The starting design is a 71-residue minibinder that lays a three-stranded sheet across a helical face of its target, a bacterial carbonic anhydrase. Every structure and binding change here comes from computation, not measurement.

Target: MNKHNCQNIVFHCIDFRLINETNDFIKNNYGECDIVSVAGSSKEIADGNNYLLKQIEISHNLHHSVKVILIHHSDCGAYKASYQFNNSKEEKDKQVEDMLKTELIIKEKFPDMTVEKVWAELEEDNVIFSKI

Starting design: QKYKLEIKLIKYDHKSLGPGQTLFFALIYLYDENGNEVAMRATIVTMNEILELDSEKDAKKIAEKAIKQVQ

The predicted pose of the binder on its target:
Amino acid sequence: MNKHNCQNIVFHCIDFRLINETNDFIKNNYGECDIVSVAGSSKEIADGNNYLLKQIEISHNLHHSVKVILIHHSDCGAYKASYQFNNSKEEKDKQVEDMLKTELIIKEKFPDMTVEKVWAELEEDNVIFSKI
Amino acid sequence: QKYKLEIKLIKYDHKSLGPGQTLFFALIYLYDENGNEVAMRATIVTMNEILELDSEKDAKKIAEKAIKQVQ
């Protein structure tokens, strides 16, 4: 058994309101993962941040990961600080657009990796995760 | 039960794919008859793939997949 391998690297937001639910979702769906917690999740990759791409490179080269999981959530402070939205759908549209841009960037730089996209809808008493 | 399908296409000019390569970001929403979002999918498509989505068969396939993943 190779103890220095993991299949997945996950990006998710730092938002404390979702951290327990996000960790449970990751564990239950993907098992042990390299994890990158950063404000806005893949927002900074979509904006051109090479440091976060370097984290994927490290995970791929040293832990042999083959899949990137992008988790974005509704009502994100990093997105609201960067953009003016008229409603929650405009925010979701922008976050999903960034996940698609990030997917394209990752596939170009790491052609042997795949990308999965997950939306976490923050509700009053619950968080609902959906693969998109 | 009748669902509504919304497809939002965002053109993306990606220089690293070579001259004349056009990609679209497709945001695909499925709503119930009350306007509630019941499913969403996001994908990268080419112009040819967009033209193939015009067929009734492909639209039904996308809707069926989205409905099953909600259940």

Binder residues Phe25, Leu27, Met40, Ala42 and Ile44 cover a greasy strip formed by the target's Val96, Leu100, Leu104 and Ile132. At one end, binder Glu6, Lys8 and Glu37 form salt bridges with target Lys89, Asp93 and Lys92, respectively. At the other, a binder loop reaches Leu104 and Glu108. Residues numbered above 71 always belong to the target, and the starting design is our first working design.

Where does a candidate with H14S and V70S stand against the working design?

Result: Level in predicted binding. Loop residue His14 touches target Leu104 and hydrogen-bonds to Glu108, whereas serine does neither. Position 70, in the second helix, stays clear of the target with either side chain. The histidine's contacts seem dispensable, and neither substitution is kept.

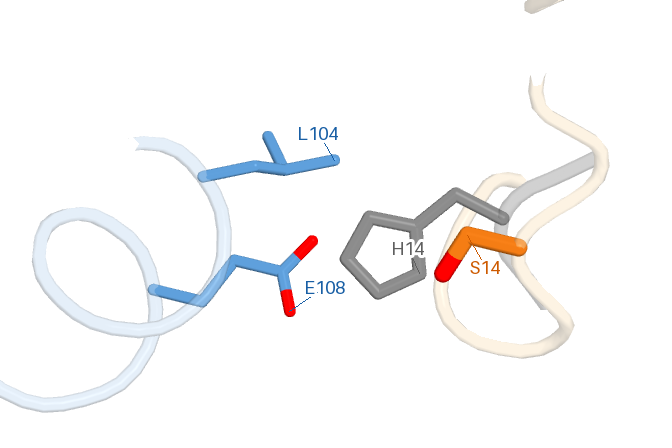
H14S beside target Leu104 and Glu108, with the old side chain gray, the new one orange and target residues blue. Dashes in these pictures mark polar contacts in a single prediction; the description keeps to bonds found in a majority of the models.

What do Y12A, L30V and V70S do to affinity?

Result: Predicted affinity increases. Tyr12 lies against target Lys101 and Leu104, while alanine only grazes Leu104, which Phe25 now reaches. Ser70 makes a backbone-to-backbone hydrogen bond with target Lys131, and position 30, in the second strand, has no lasting contact before or after. The binder may settle differently without the bulky tyrosine, but no single substitution can take the credit. All three enter the working design.

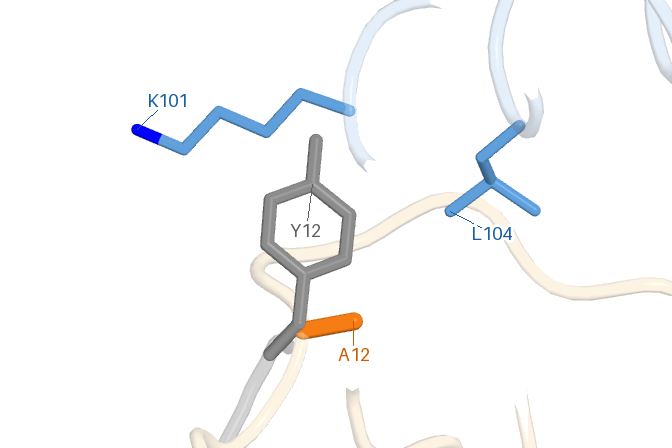
Y12A with target Lys101 and Leu104.

True or false: a candidate with K8A and A26K binds about as well as the working design?

Result: True, by prediction. Alanine removes the first strand's salt bridge to target Asp93, and Lys26 loses Ala26's light touch on Leu100. The exposed bridge may be worth little, as water competes for such charges, though new contacts from Leu17 and Arg41 could compensate. The working design stays.

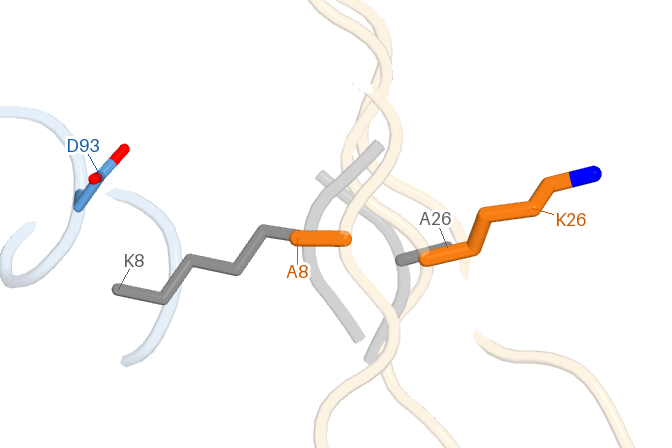
K8A and A26K with target Asp93.

How does a candidate carrying K8Y, Y31F and A42M compare?

Result: Far behind in predicted binding, with no reliable placement on the target. In the working design, Lys8 pairs with Asp93, Tyr31 brushes Lys89, and third-strand Ala42 nestles against Leu100, Lys117 and Ile132 while its backbone hydrogen-bonds to Lys117. Methionine may not fit so close an approach, although the other substitutions could also be responsible. None is kept.

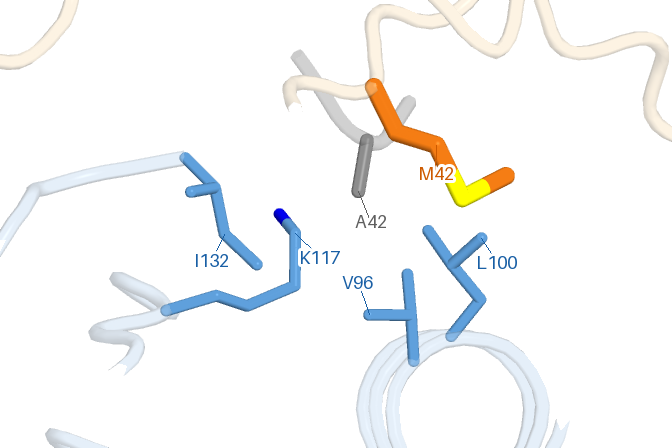
A42M laid onto the earlier design's pose, with target Val96, Leu100, Lys117 and Ile132.

What is the effect of L23W and F25W?

Result: Computed affinity decreases. In the second strand, Trp23 gives up leucine's contact with target Leu104, while Trp25 meets the same Glu97, Leu100, Lys101 and Leu104 as phenylalanine. The loop gains contacts, but Ala42 and Ile44 lose some, suggesting that the larger rings shift the sheet. We set the pair aside.

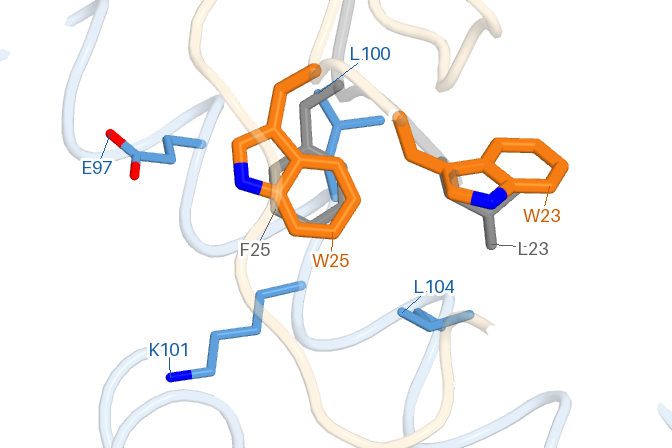
F25W and L23W with target Glu97, Leu100, Lys101 and Leu104.

Is it true that M40W, Q69W and S70Y leave binding about the same?

Result: False; the candidate is predicted to bind far worse. Trp40 retains methionine's contacts with target Val96 and Ile132 and adds Lys92 and Trp119. Trp69 leans more fully on Lys131 and Ile132, while Tyr70 trades the backbone hydrogen bond for contact with Ser130. Binder Glu6 also loses its salt bridge. The added bulk plausibly disturbs the fit, and we keep none of it.

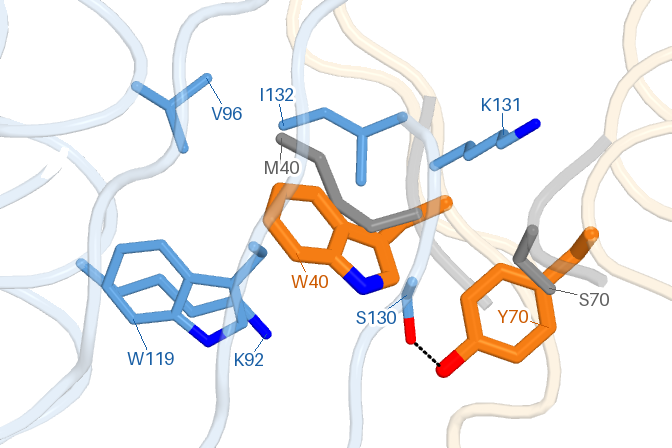
M40W and S70Y with target Lys92, Val96, Trp119, Ser130, Lys131 and Ile132.

Where do M40L and R41M put the binder?

Result: Ahead of the working design in modelled binding. In the third strand, Leu40 covers target Val96 and Ile132 just as methionine does, and Met41, like arginine, only skims Ile132. Elsewhere, Ser16 gains contact with Glu108. These contacts do not really explain the gain, though the less flexible leucine may suit this greasy patch. Both substitutions join the working design.

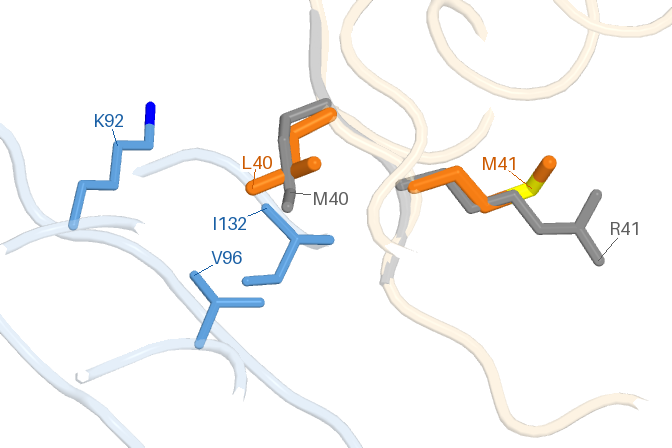
M40L and R41M with target Lys92, Val96 and Ile132.

How does affinity respond to E37K, L40I and I44V?

Result: Predicted affinity falls sharply, and no dependable pose emerges. E37K puts a positive charge where loop residue Glu37 pairs with target Lys92. L40I moves the side-chain branch toward the backbone beside Val96 and Ile132, and I44V shortens the residue resting on Glu103 and Leu104. Repulsion and poorer packing could both contribute. The working design stands.

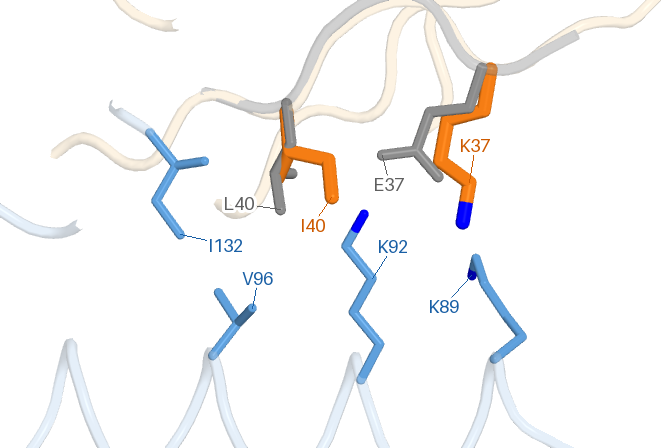
L40I and E37K laid onto the earlier design's pose, with target Lys89, Lys92, Val96 and Ile132.

True or false: a candidate with D13E and H14S matches the working design?

Result: True, as modelled. Neither acid at loop position 13 holds a target contact, and Ser14 replaces histidine's contact with Leu104 by glancing touches on Leu104 and Glu108. This edge again looks tolerant, and we carry neither substitution forward.

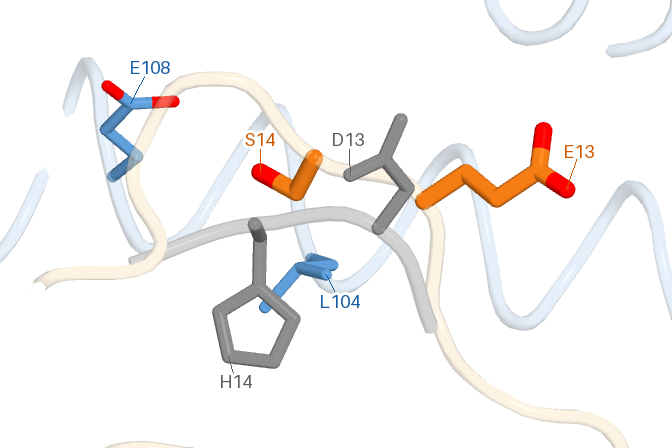
H14S and D13E with target Leu104 and Glu108.

Where does H14S stand when paired with E33K?

Result: Level with the working design in predicted binding. This time Ser14 touches target Leu104 and hydrogen-bonds to Glu108, while loop position 33 makes no lasting contact with either charge. Even an added hydrogen bond brings no evident benefit here, perhaps because water serves Glu108 equally well. Neither substitution is adopted.

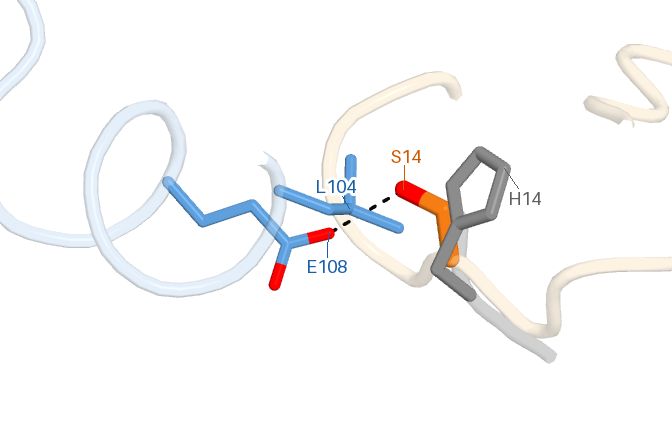
H14S with target Leu104 and Glu108.

What effect do D13E, S16K and T22Q have?

Result: None discernible on computed affinity. Ser16 touches and hydrogen-bonds to target Glu108, but lysine fails to engage it despite their opposite charges. Glu13 just reaches Leu104, and loop position 22 stays off the target. The serine's bond appears expendable, and the working design remains.

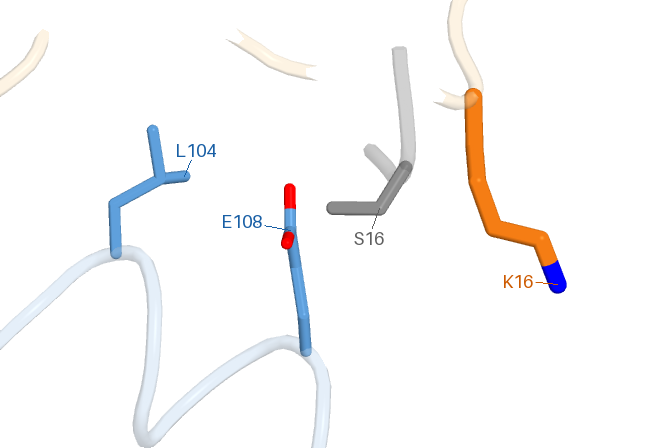
S16K with target Leu104 and Glu108.

Would a candidate with S16R, L17I and F25Y bind about equally to the working design?

Result: Yes, according to the prediction. Arg16 loses target Glu108, and Ile17 exchanges leucine's contact with Leu104 for a faint one with Glu108, while Leu23 moves against Leu104. Tyr25 lets go of Glu97 but still covers Leu100, Lys101 and Leu104, so a six-membered ring seems to serve with or without a hydroxyl. Nothing is carried forward.

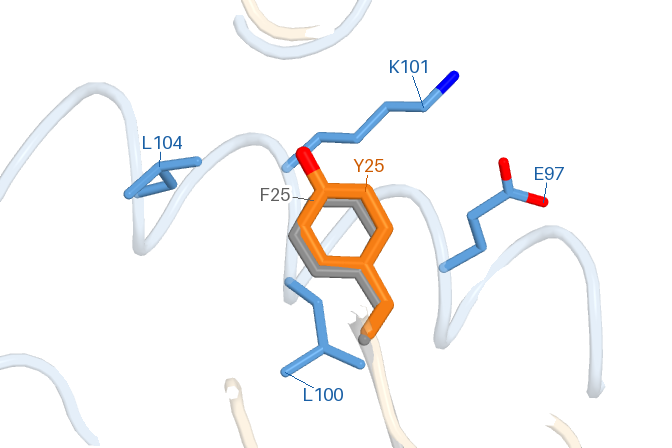
F25Y with target Glu97, Leu100, Lys101 and Leu104.

How does the combination of S16K and E33K rank?

Result: Level in expected binding. Lys16 only brushes target Glu108, where serine makes a hydrogen bond, and Lys33 finds no partner. Placing a positive charge near an acid does not ensure a salt bridge. We keep the working design.

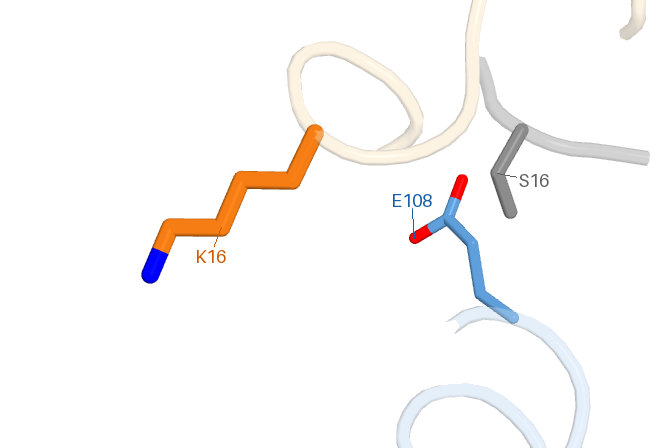
S16K with target Glu108, the old binder laid onto the new pose.

What do L27I, L40F and I44E do to affinity?

Result: Predicted affinity drops steeply. Second-strand Ile27 preserves the contacts with target Asp93 and Val96. Phe40, like tryptophan earlier, extends to Lys92 and Trp119. Glu44 forms a salt bridge with Lys107, but loses isoleucine's packing against Glu103 and Leu104 and brings its charge close to Glu103. Repulsion at 44 and crowding at 40 are both plausible causes, and the candidate is dropped.

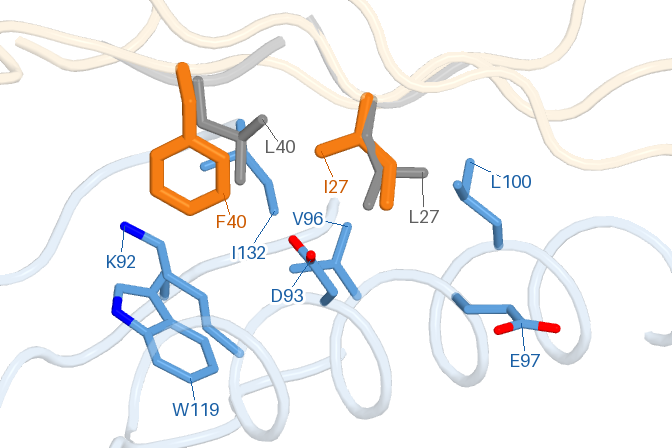
L40F and L27I with target Lys92, Asp93, Val96, Glu97, Leu100, Trp119 and Ile132.

True or false: S16K with V30L leaves binding about unchanged?

Result: False; the candidate is predicted to bind worse. Lys16 loses target Glu108, and Gln69 loses its hydrogen bond to the backbone of Ile132. Position 30 holds no target contact with either residue. Since S16K is tolerated in other combinations, suspicion falls on V30L, perhaps acting through the binder's own packing. Neither is kept.

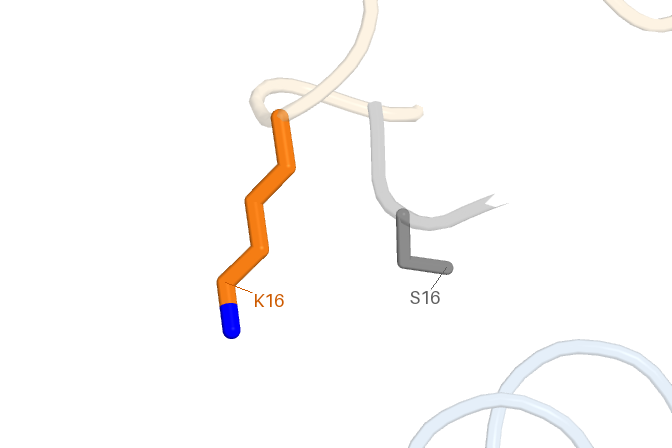
S16K, the old binder laid onto the new pose, with no target residue near enough to draw.

Where does a candidate with A26Y, Y31E and A42I stand?

Result: Far behind in predicted binding, without a trustworthy pose. Larger side chains replace Ala26, which grazes target Leu100, and Ala42, which sits against Leu100 and Ile132. Glutamate replaces the tyrosine near Lys89. Crowding at 42 would fit both this result and the methionine candidate, but both also alter position 31, so the cause stays open. The working design is retained.

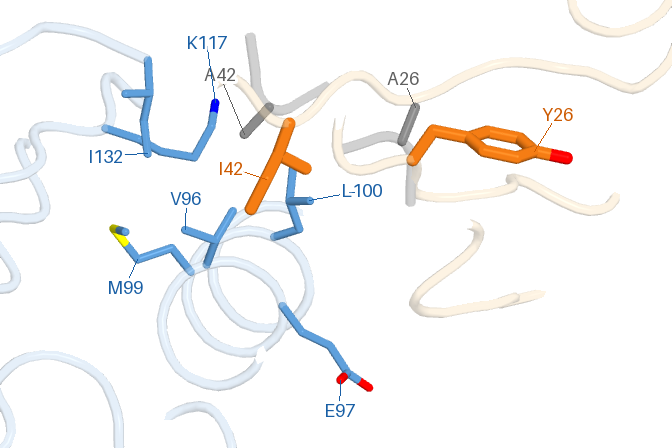
A42I and A26Y laid onto the earlier design's pose, with target Val96, Glu97, Met99, Leu100, Lys117 and Ile132.

The best design overall carries Y12A, L30V, M40L, R41M and V70S. It is predicted to bind better than the start, with a confidently modelled interface.

Final design: QKYKLEIKLIKADHKSLGPGQTLFFALIYVYDENGNEVALMATIVTMNEILELDSEKDAKKIAEKAIKQSQ

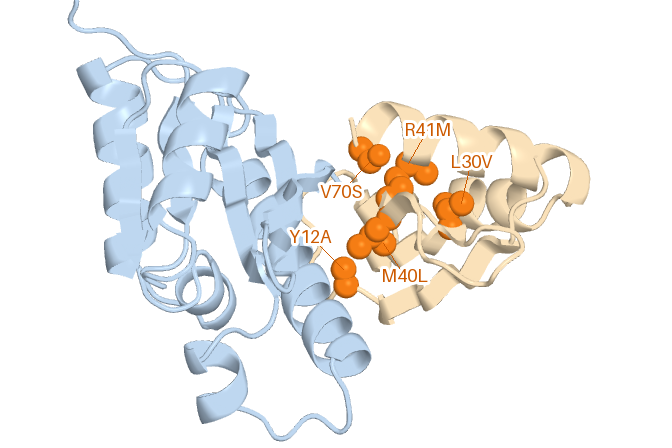
The final complex, target pale blue and binder pale orange, with side chains that differ from the start as orange spheres.

So what does this target want? The predictions favor a sheet that covers its Val96, Leu100, Leu104 and Ile132 with modestly sized hydrophobic side chains: phenylalanine or tyrosine at binder position 25, leucine at 27 and 40, and isoleucine at 44. They favor alanine at 42, whose backbone bonds to target Lys117, along with Ala12, Val30, Met41 and a Ser70 whose backbone meets Lys131. Around that core, the best design keeps Glu6 and Glu37 facing target lysines and Tyr29 bonded to Asp93. Lys8 and loop positions 13 to 17 appear more forgiving.

The predictions disfavor candidates with aromatic bulk at 40, tryptophans at 23 and 25, larger residues at 42, or like charges facing target Lys92 and Glu103. Each warning comes from substitutions made together, but the pattern suggests that a close fit matters more here than added contact.